The target is the DUF4783 domain-containing protein from Flavobacterium alkalisoli.

Target sequence: MKKITLLLFLFLGLSSFAQENGVFVVSEGDKKITVVLDTKLPYLELNKPTLLKTYFENIDIKNSSSIARGLRKKEQCGDNCAAWELIIDEKGVVDGYFKITFYYELSGDRENKKMYVSIPVKD

Starting nanobody, numbered sequentially along the chain: QVQLQESGGGLVQAGGSLRLSCAASGSISSGYAMGWYRQAPGKQREFVAISLETQIFYAGSVKGRFTISRDNAKNTVYLQMNSLEPEDTAVYYCNVDGGRPEYWGQGTQVTVSA

A model of the two together, with the target as the first chain:
Amino acid sequence: MKKITLLLFLFLGLSSFAQENGVFVVSEGDKKITVVLDTKLPYLELNKPTLLKTYFENIDIKNSSSIARGLRKKEQCGDNCAAWELIIDEKGVVDGYFKITFYYELSGDRENKKMYVSIPVKD
Amino acid sequence: QVQLQESGGGLVQAGGSLRLSCAASGSISSGYAMGWYRQAPGKQREFVAISLETQIFYAGSVKGRFTISRDNAKNTVYLQMNSLEPEDTAVYYCNVDGGRPEYWGQGTQVTVSA
């Protein structure tokens, strides 16, 4: 019974490993985005500066944007990595979650796609 | 519950300009992204621009020609379209994304004649 529920999450192609110590993953096909919180906590805290890194697989960082309230880019940490500072407040929280949306362009045909992660917010 | 109303579409000659507006009825959190998509006949709907506070992203095909702006007090997003080309002909849709669900407008037609 519990394993059937886990398989359904994996089958959807959009999965989150919130229990993996501050690592959040989203994928569609061969495109994958990994968010890593420096706190290693499976949640964000209101009004507390948090550093995070985003890792992109099969997505050109130069043709992408990570969009969320209170998110500011600090630096590129490699060809497929960006580092950010995030400070969340109550206005950015919906139903106890904070959403980061990734907009990106597929190379060659200029098709635009998006994916997102939802990160729990601690009270 | 959010309802979106687009306006400002029409017919314009190539090289001309149009300004689209989208007013949202109901309460929208400032944490919600607002933006524009478009759909040309026989094509899939495609991204144009998105805005969240000071964060803005444009599709490559419109960057430098289109400008998105937002008035949070009026819950309204704008798309200033300059240097229009026939390839910009499409129905333009307003989009509000606050997680789940997303909201979509009914669309406004933009036609750019050669």

All structures and binding outcomes here are computational predictions, not experimental measurements.

Design 1 makes G31Q/L52I, in CDR1 and CDR2 of the starting nanobody. By the model, it is far less likely to bind. In the parent, G31 grazes target R69 and K91, while L52 rests against target I67 and A68. The variant cannot be placed reliably, so its contacts are unknown. Glutamine adds bulk and isoleucine branches closer to the backbone, and either could disturb a close fit.

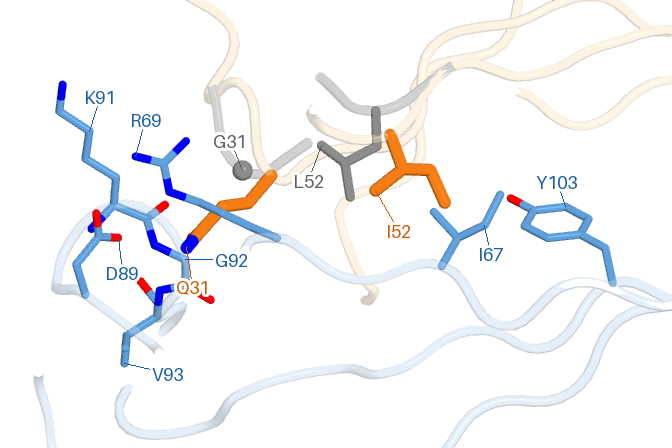
G31Q/L52I laid onto the parent's pose near target I67, R69 and K91, with old side chains gray, new ones orange and target residues blue. The close-ups each come from a single predicted structure, whose polar contacts are dashed; a bond that most other predictions lack is treated as absent in the text.

Design 2 carries I50D/F57S, both in CDR2, and the predicted effect is strongly negative. The parent's I50 leans on target Y103, and F57 covers that same tyrosine along with target N63, S64 and S65. No dependable pose emerges. Replacing both hydrophobic side chains with small polar ones probably strips the cover from this patch of strands.

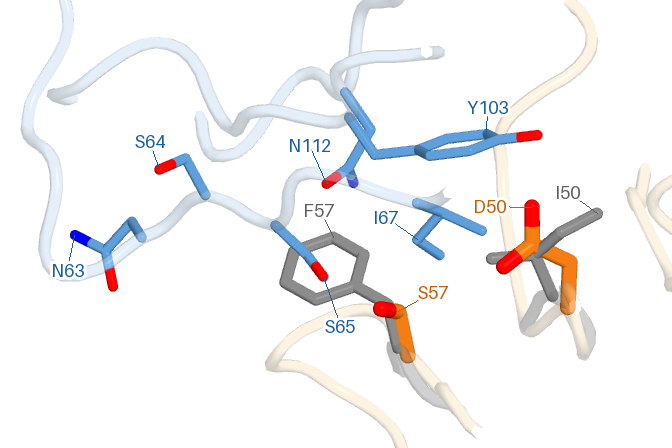
I50D/F57S laid onto the parent's pose, beside target N63, S65 and Y103.

Design 3 pairs S29G in CDR1 with I56T in CDR2. It is much more likely to bind, by the model, and becomes the parent. G29 gives up the serine's hydrogen bond to the backbone of target K91, and T56 brushes target S65 and I67, where isoleucine had no steady contact. Elsewhere, binder F57 reaches target Y104, and the backbone of binder G60 hydrogen-bonds to target E105. The binder may be seated better, but the mutated residues' own contacts do not explain so large a gain.

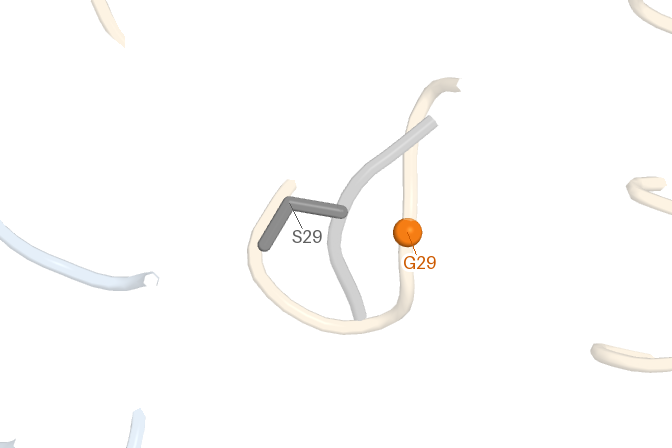
S29G, with the old binder laid onto the new pose and no target residue close enough to draw.

Design 4 introduces G31A/F57Y, in CDR1 and CDR2. The predicted effect is neutral, and the parent stays. A31 extends glycine's light contact with target R69 to K91 and G92. Y57 keeps most of the ring's contacts and adds hydrogen bonds to target N112 and the N63 backbone. However, it loses target Y104, and the bond from binder G60 to target E105 disappears, so gains and losses may cancel.

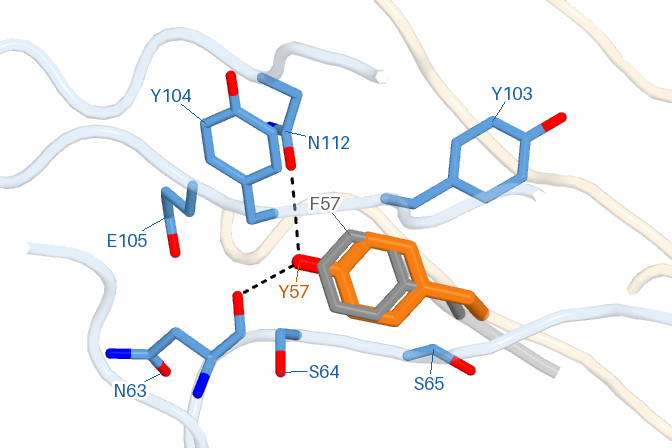
F57Y among target N63, S65, Y103, Y104 and N112.

Design 5 combines S30P/E53W/E102Y, one in each CDR, and comes out far less likely to bind in the model. In the parent, S30 hydrogen-bonds to target R69, E53 forms a salt bridge with R69 and a hydrogen bond to the target G70 backbone, and E102 pairs with target K114. The variant's pose is uncertain. Removing acidic partners from these basic residues is a plausible cause, though proline could also distort CDR1.

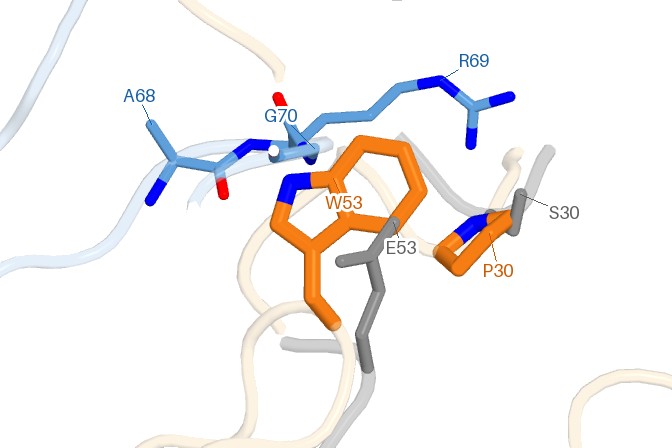
S30P/E53W laid onto the parent's pose at target A68, R69 and G70.

Design 6 puts tyrosines into CDR1 and CDR2 with G31Y/A59Y. The predicted effect is large and negative. The parent's G31 only skims target R69, as A59 does target E105 and N112. With no trustworthy pose for the variant, crowding is only a guess: a light contact need not mean there is room for a ring.

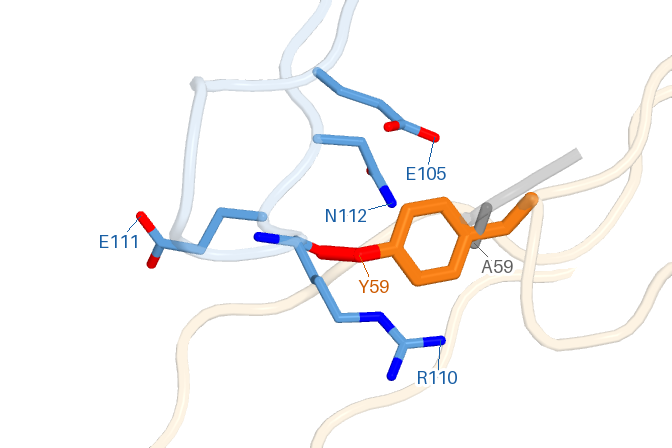
A59Y near target E105, R110 and N112.

Design 7 makes L52Y/F57Y in CDR2 and D97S in CDR3. The model rates it much less likely to bind and finds no reliable placement. The mutations enlarge the leucine lying against target I67 and A68, add a hydroxyl to the ring over target Y103, and remove the salt bridges from D97 to target K99 and K114. Since F57Y was tolerated in design 4, suspicion falls mainly on the other two.

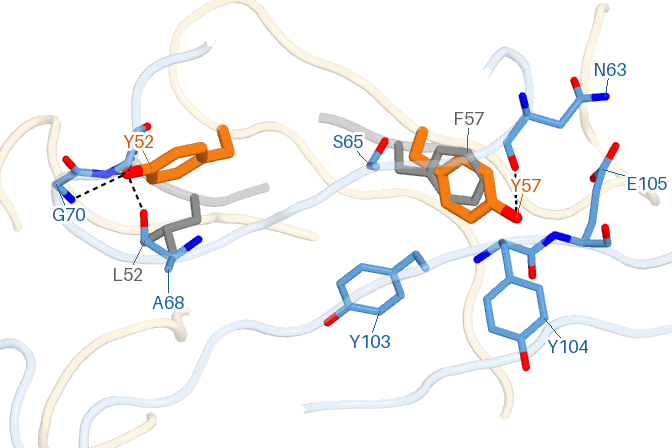
L52Y/F57Y near target N63, S65, A68 and Y103.

Design 8 carries I28V/Y32M in CDR1 and T56I in CDR2. It is about as likely to bind as the parent, by the model, and is not kept. Binder positions 28 and 32 have no steady target contact before or after, and I56 grazes target S65 but no longer I67. The backbone of binder G99 gains a hydrogen bond to target K99, while binder S30 loses its bond to target R69. These peripheral positions seem tolerant, and threonine at 56 does not appear essential.

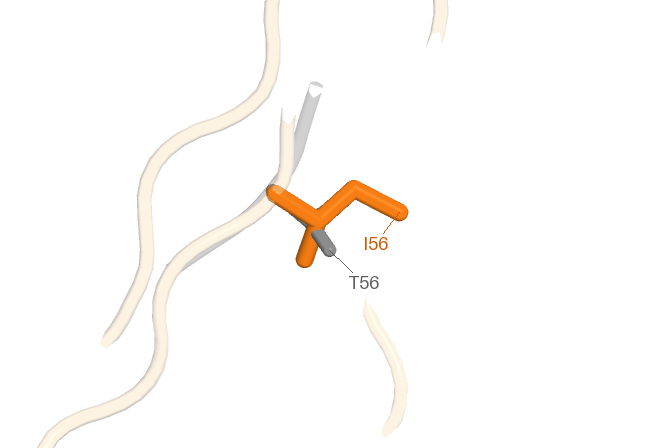
T56I, with no target residue near enough to draw.

Design 9 makes G31Q/F57T, in CDR1 and CDR2, with a strongly negative predicted effect. Q31 trades glycine's slight contact with target R69 for packing against K91. T57 hydrogen-bonds to target S65 and touches I67 and Y103, but lets go of N63, S64 and Y104. Binder framework residues Y37 and E46 gain hydrogen bonds to target K114 and N112, respectively. These bonds may be poor substitutes for a broad aromatic contact, although G31Q, shared with design 1, could also be responsible.

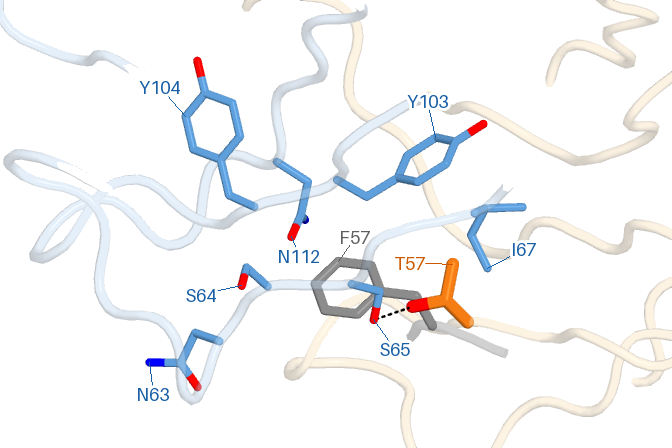
F57T beside target S65, I67 and Y103.

Design 10 joins I50T/F57Y in CDR2 with G99F in CDR3. By the model it is less likely to bind. T50 stays against target Y103 and adds a hydrogen bond to it. Y57 bonds to target N112 but loses N63 and Y104, and the link from binder G60 to target E105 goes too. F99 settles against target V94, which glycine only brushed. The contacts alone do not show which mutation is costly.

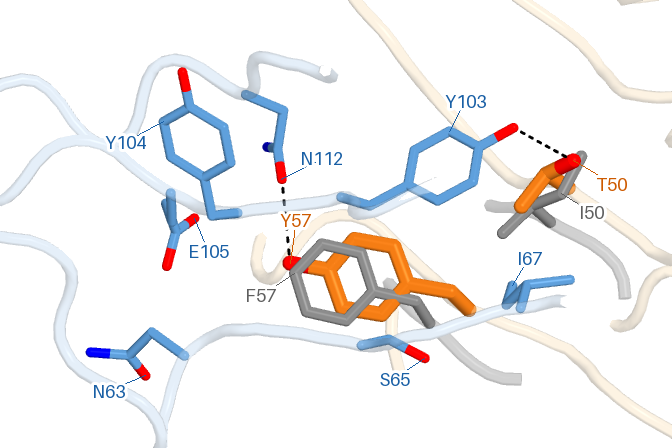
I50T/F57Y around target S65, Y103 and N112.

Design 11 is G99F alone, in CDR3. The predicted effect is positive, and this is the new parent. Where glycine skimmed target V94 and K99, phenylalanine lies against both, and binder D97 gains a hydrogen bond to target Y103. The ring probably buries the valine and the hydrocarbon stem of the lysine. This puts the loss in design 10 on I50T/F57Y, and more likely on I50T, given design 4.

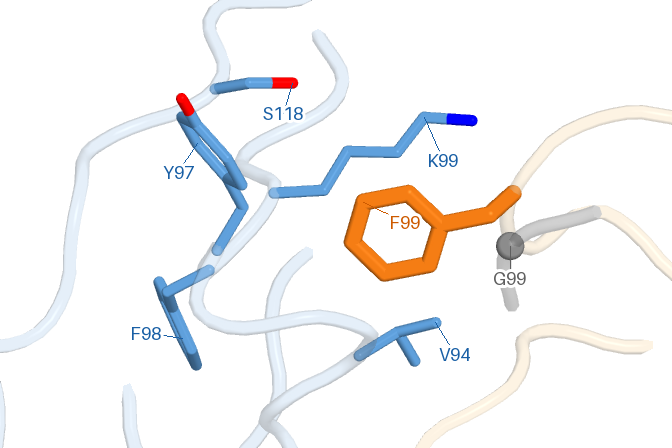
G99F next to target V94, Y97 and K99.

Design 12 changes CDR1 with G29S/G31A/A33P. It is more likely to bind, by the model, and all three mutations are carried forward. S29, previously a glycine with no steady contact, grazes target K91 and V94. A31 moves from glycine's light contact with target R69 and K91 to sit against G92, and P33 brushes target Y103 as well as I67. Binder S30 now packs against target R69 instead of hydrogen-bonding to it, F99 reaches target Y116, and D97 loses its salt bridge to target K99. A stiffer, snugger loop could explain the gain, but no single mutation can be credited.

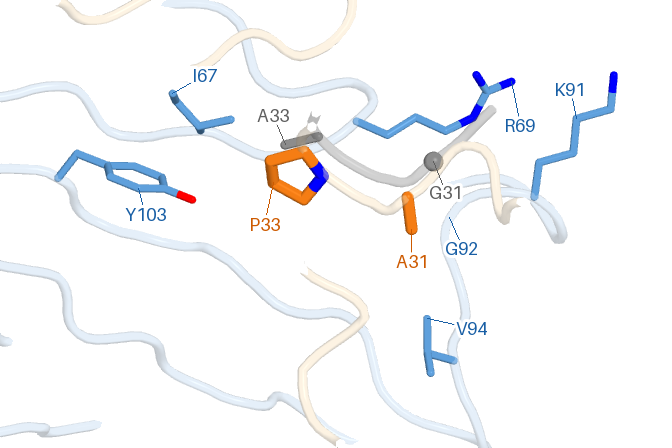
G31A/A33P facing target I67, G92 and Y103.

Design 13 makes S30L/P33E, again in CDR1, and the predicted effect is negative. L30 keeps serine's contact with target R69 and adds K91. E33 replaces proline's light touch with a salt bridge to target K99 and hydrogen bonds to T101 and Y103. Binder D97 regains target K99, and binder F99 meets target Y97. But CDR2 loosens: E53 and Q55 lose their bonds to the backbone of target G70 and L71, and F57 loses target Y104. The new contacts may come at the expense of that grip, or of burying a charge.

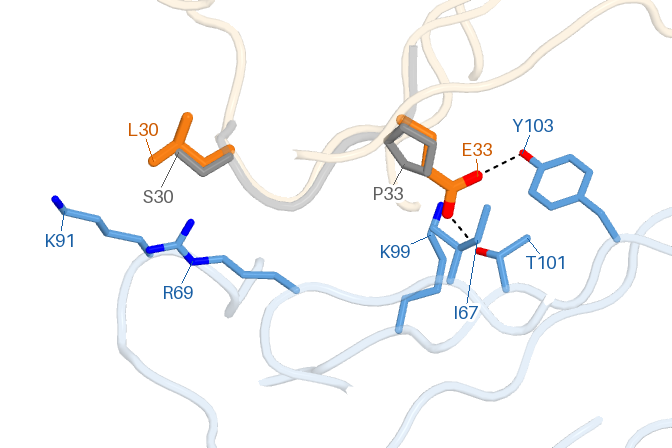
S30L/P33E near target R69, K91, K99, T101 and Y103.

Design 14 tests F99E in CDR3. The model finds it less likely to bind. Phenylalanine lay against target K99 and Y116, whereas glutamate only grazes them and forms no salt bridge with the lysine. Added contacts from binder L52 to target R69 and binder D97 to target K114 do not compensate. With glycine also ranking below phenylalanine, this site appears to reward a broad nonpolar surface.

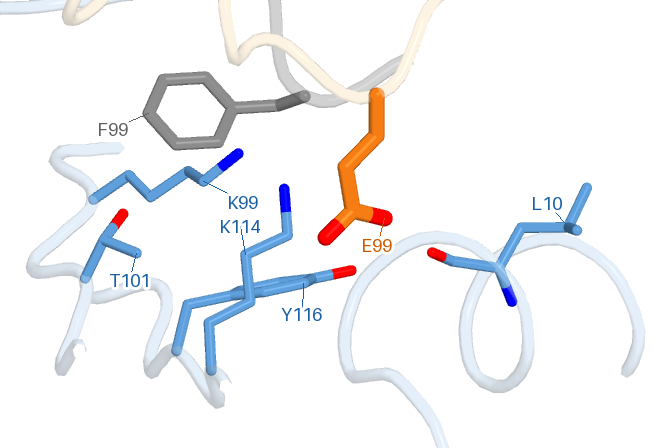
F99E near target K99, K114 and Y116.

Design 15 pairs S29G in CDR1 with I50P in CDR2, for a negative predicted effect. G29 drops its faint contacts with target K91 and V94, while P50 still touches target Y103. CDR1 gains contacts with target I67, R69 and K99, but binder E53 no longer packs against R69, and E53 and Q55 lose their bonds to the target G70 and L71 backbone. Glycine at 29 was acceptable in earlier parents, so proline distorting the start of CDR2 is the likelier cause.

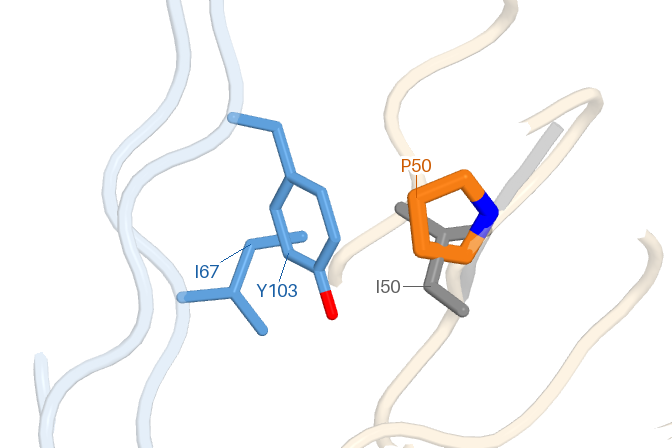
I50P beside target I67 and Y103.

Design 16 lengthens a CDR3 side chain with D97E. It is less likely to bind, by the model. E97 keeps the salt bridge to target K114 and hydrogen-bonds to target Y103. In CDR1, however, S30 loses target R69, Y32 loses target V94, and A31 shifts from target G92 to R69 and K91. The charge is unchanged, so the extra methylene may be nudging the binder out of position.

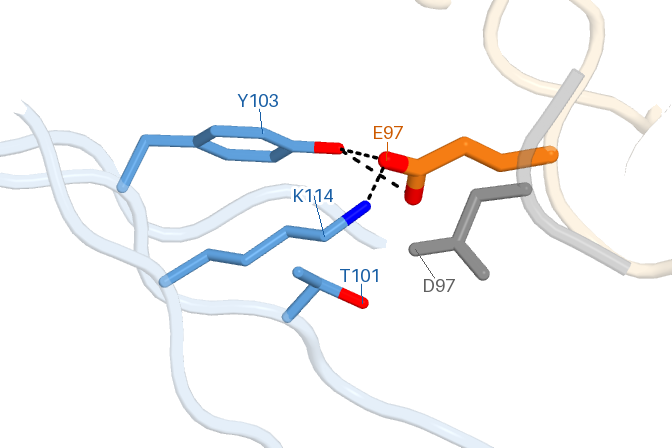
D97E among target T101, Y103 and K114.

Design 17 adds aromatic rings through S29Y/P33Y in CDR1 and L52F in CDR2. The predicted effect is strongly negative. In the parent, S29 lightly touches target K91 and V94, P33 skims target I67 and Y103, and L52 fits against target I67 and A68. The model cannot settle on a pose. Crowding is plausible, and every replacement of L52 has fared badly, though always alongside other mutations.

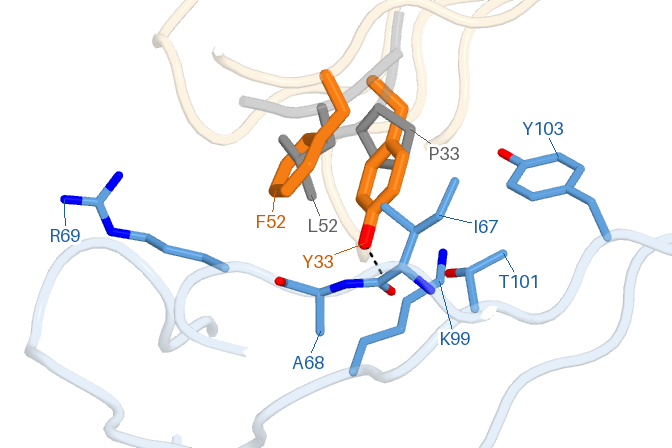
P33Y/L52F near target I67, A68, K99 and Y103.

The best overall is design 12, which differs from the start by G31A/A33P/I56T/G99F. It has a confidently modelled interface and is far more likely to bind than the starting nanobody, by the model.

Final sequence: QVQLQESGGGLVQAGGSLRLSCAASGSISSAYPMGWYRQAPGKQREFVAISLETQTFYAGSVKGRFTISRDNAKNTVYLQMNSLEPEDTAVYYCNVDGFRPEYWGQGTQVTVSA

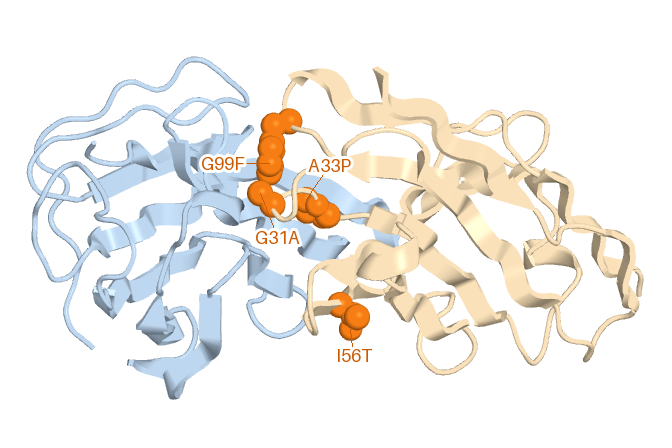
The final complex, with the target pale blue, the binder pale orange and side chains that differ from the start as orange spheres.

Against this target, the predictions favor a hydrophobic cover over Y103 and the neighboring S64 to I67 strand, supplied by binder F47, I50, L52 and F57. Position 57 suits an aromatic ring, with tyrosine tolerated in one pairing. Phenylalanine at binder position 99, against target K99 and Y116, is the one gain isolated to a single mutation. Acidic residues meet the basic ones around this patch: binder E53 pairs with target R69, and binder D97 and E102 with target K114, with aspartate preferred to glutamate at 97. Binder E53 and Q55 also hold the backbone of the target's A68 to L71 stretch, and CDR1 does best with compact residues at 30, 31 and 33.

The predictions disfavor glutamate at binder position 99. On the weaker evidence of combined mutations, they also disfavor polar residues or proline at 50, small residues at 57, replacement of L52, and bulky side chains at 31, 33 or 59. Extra hydrogen bonds and salt bridges bring no predicted benefit when established contacts are lost along the way.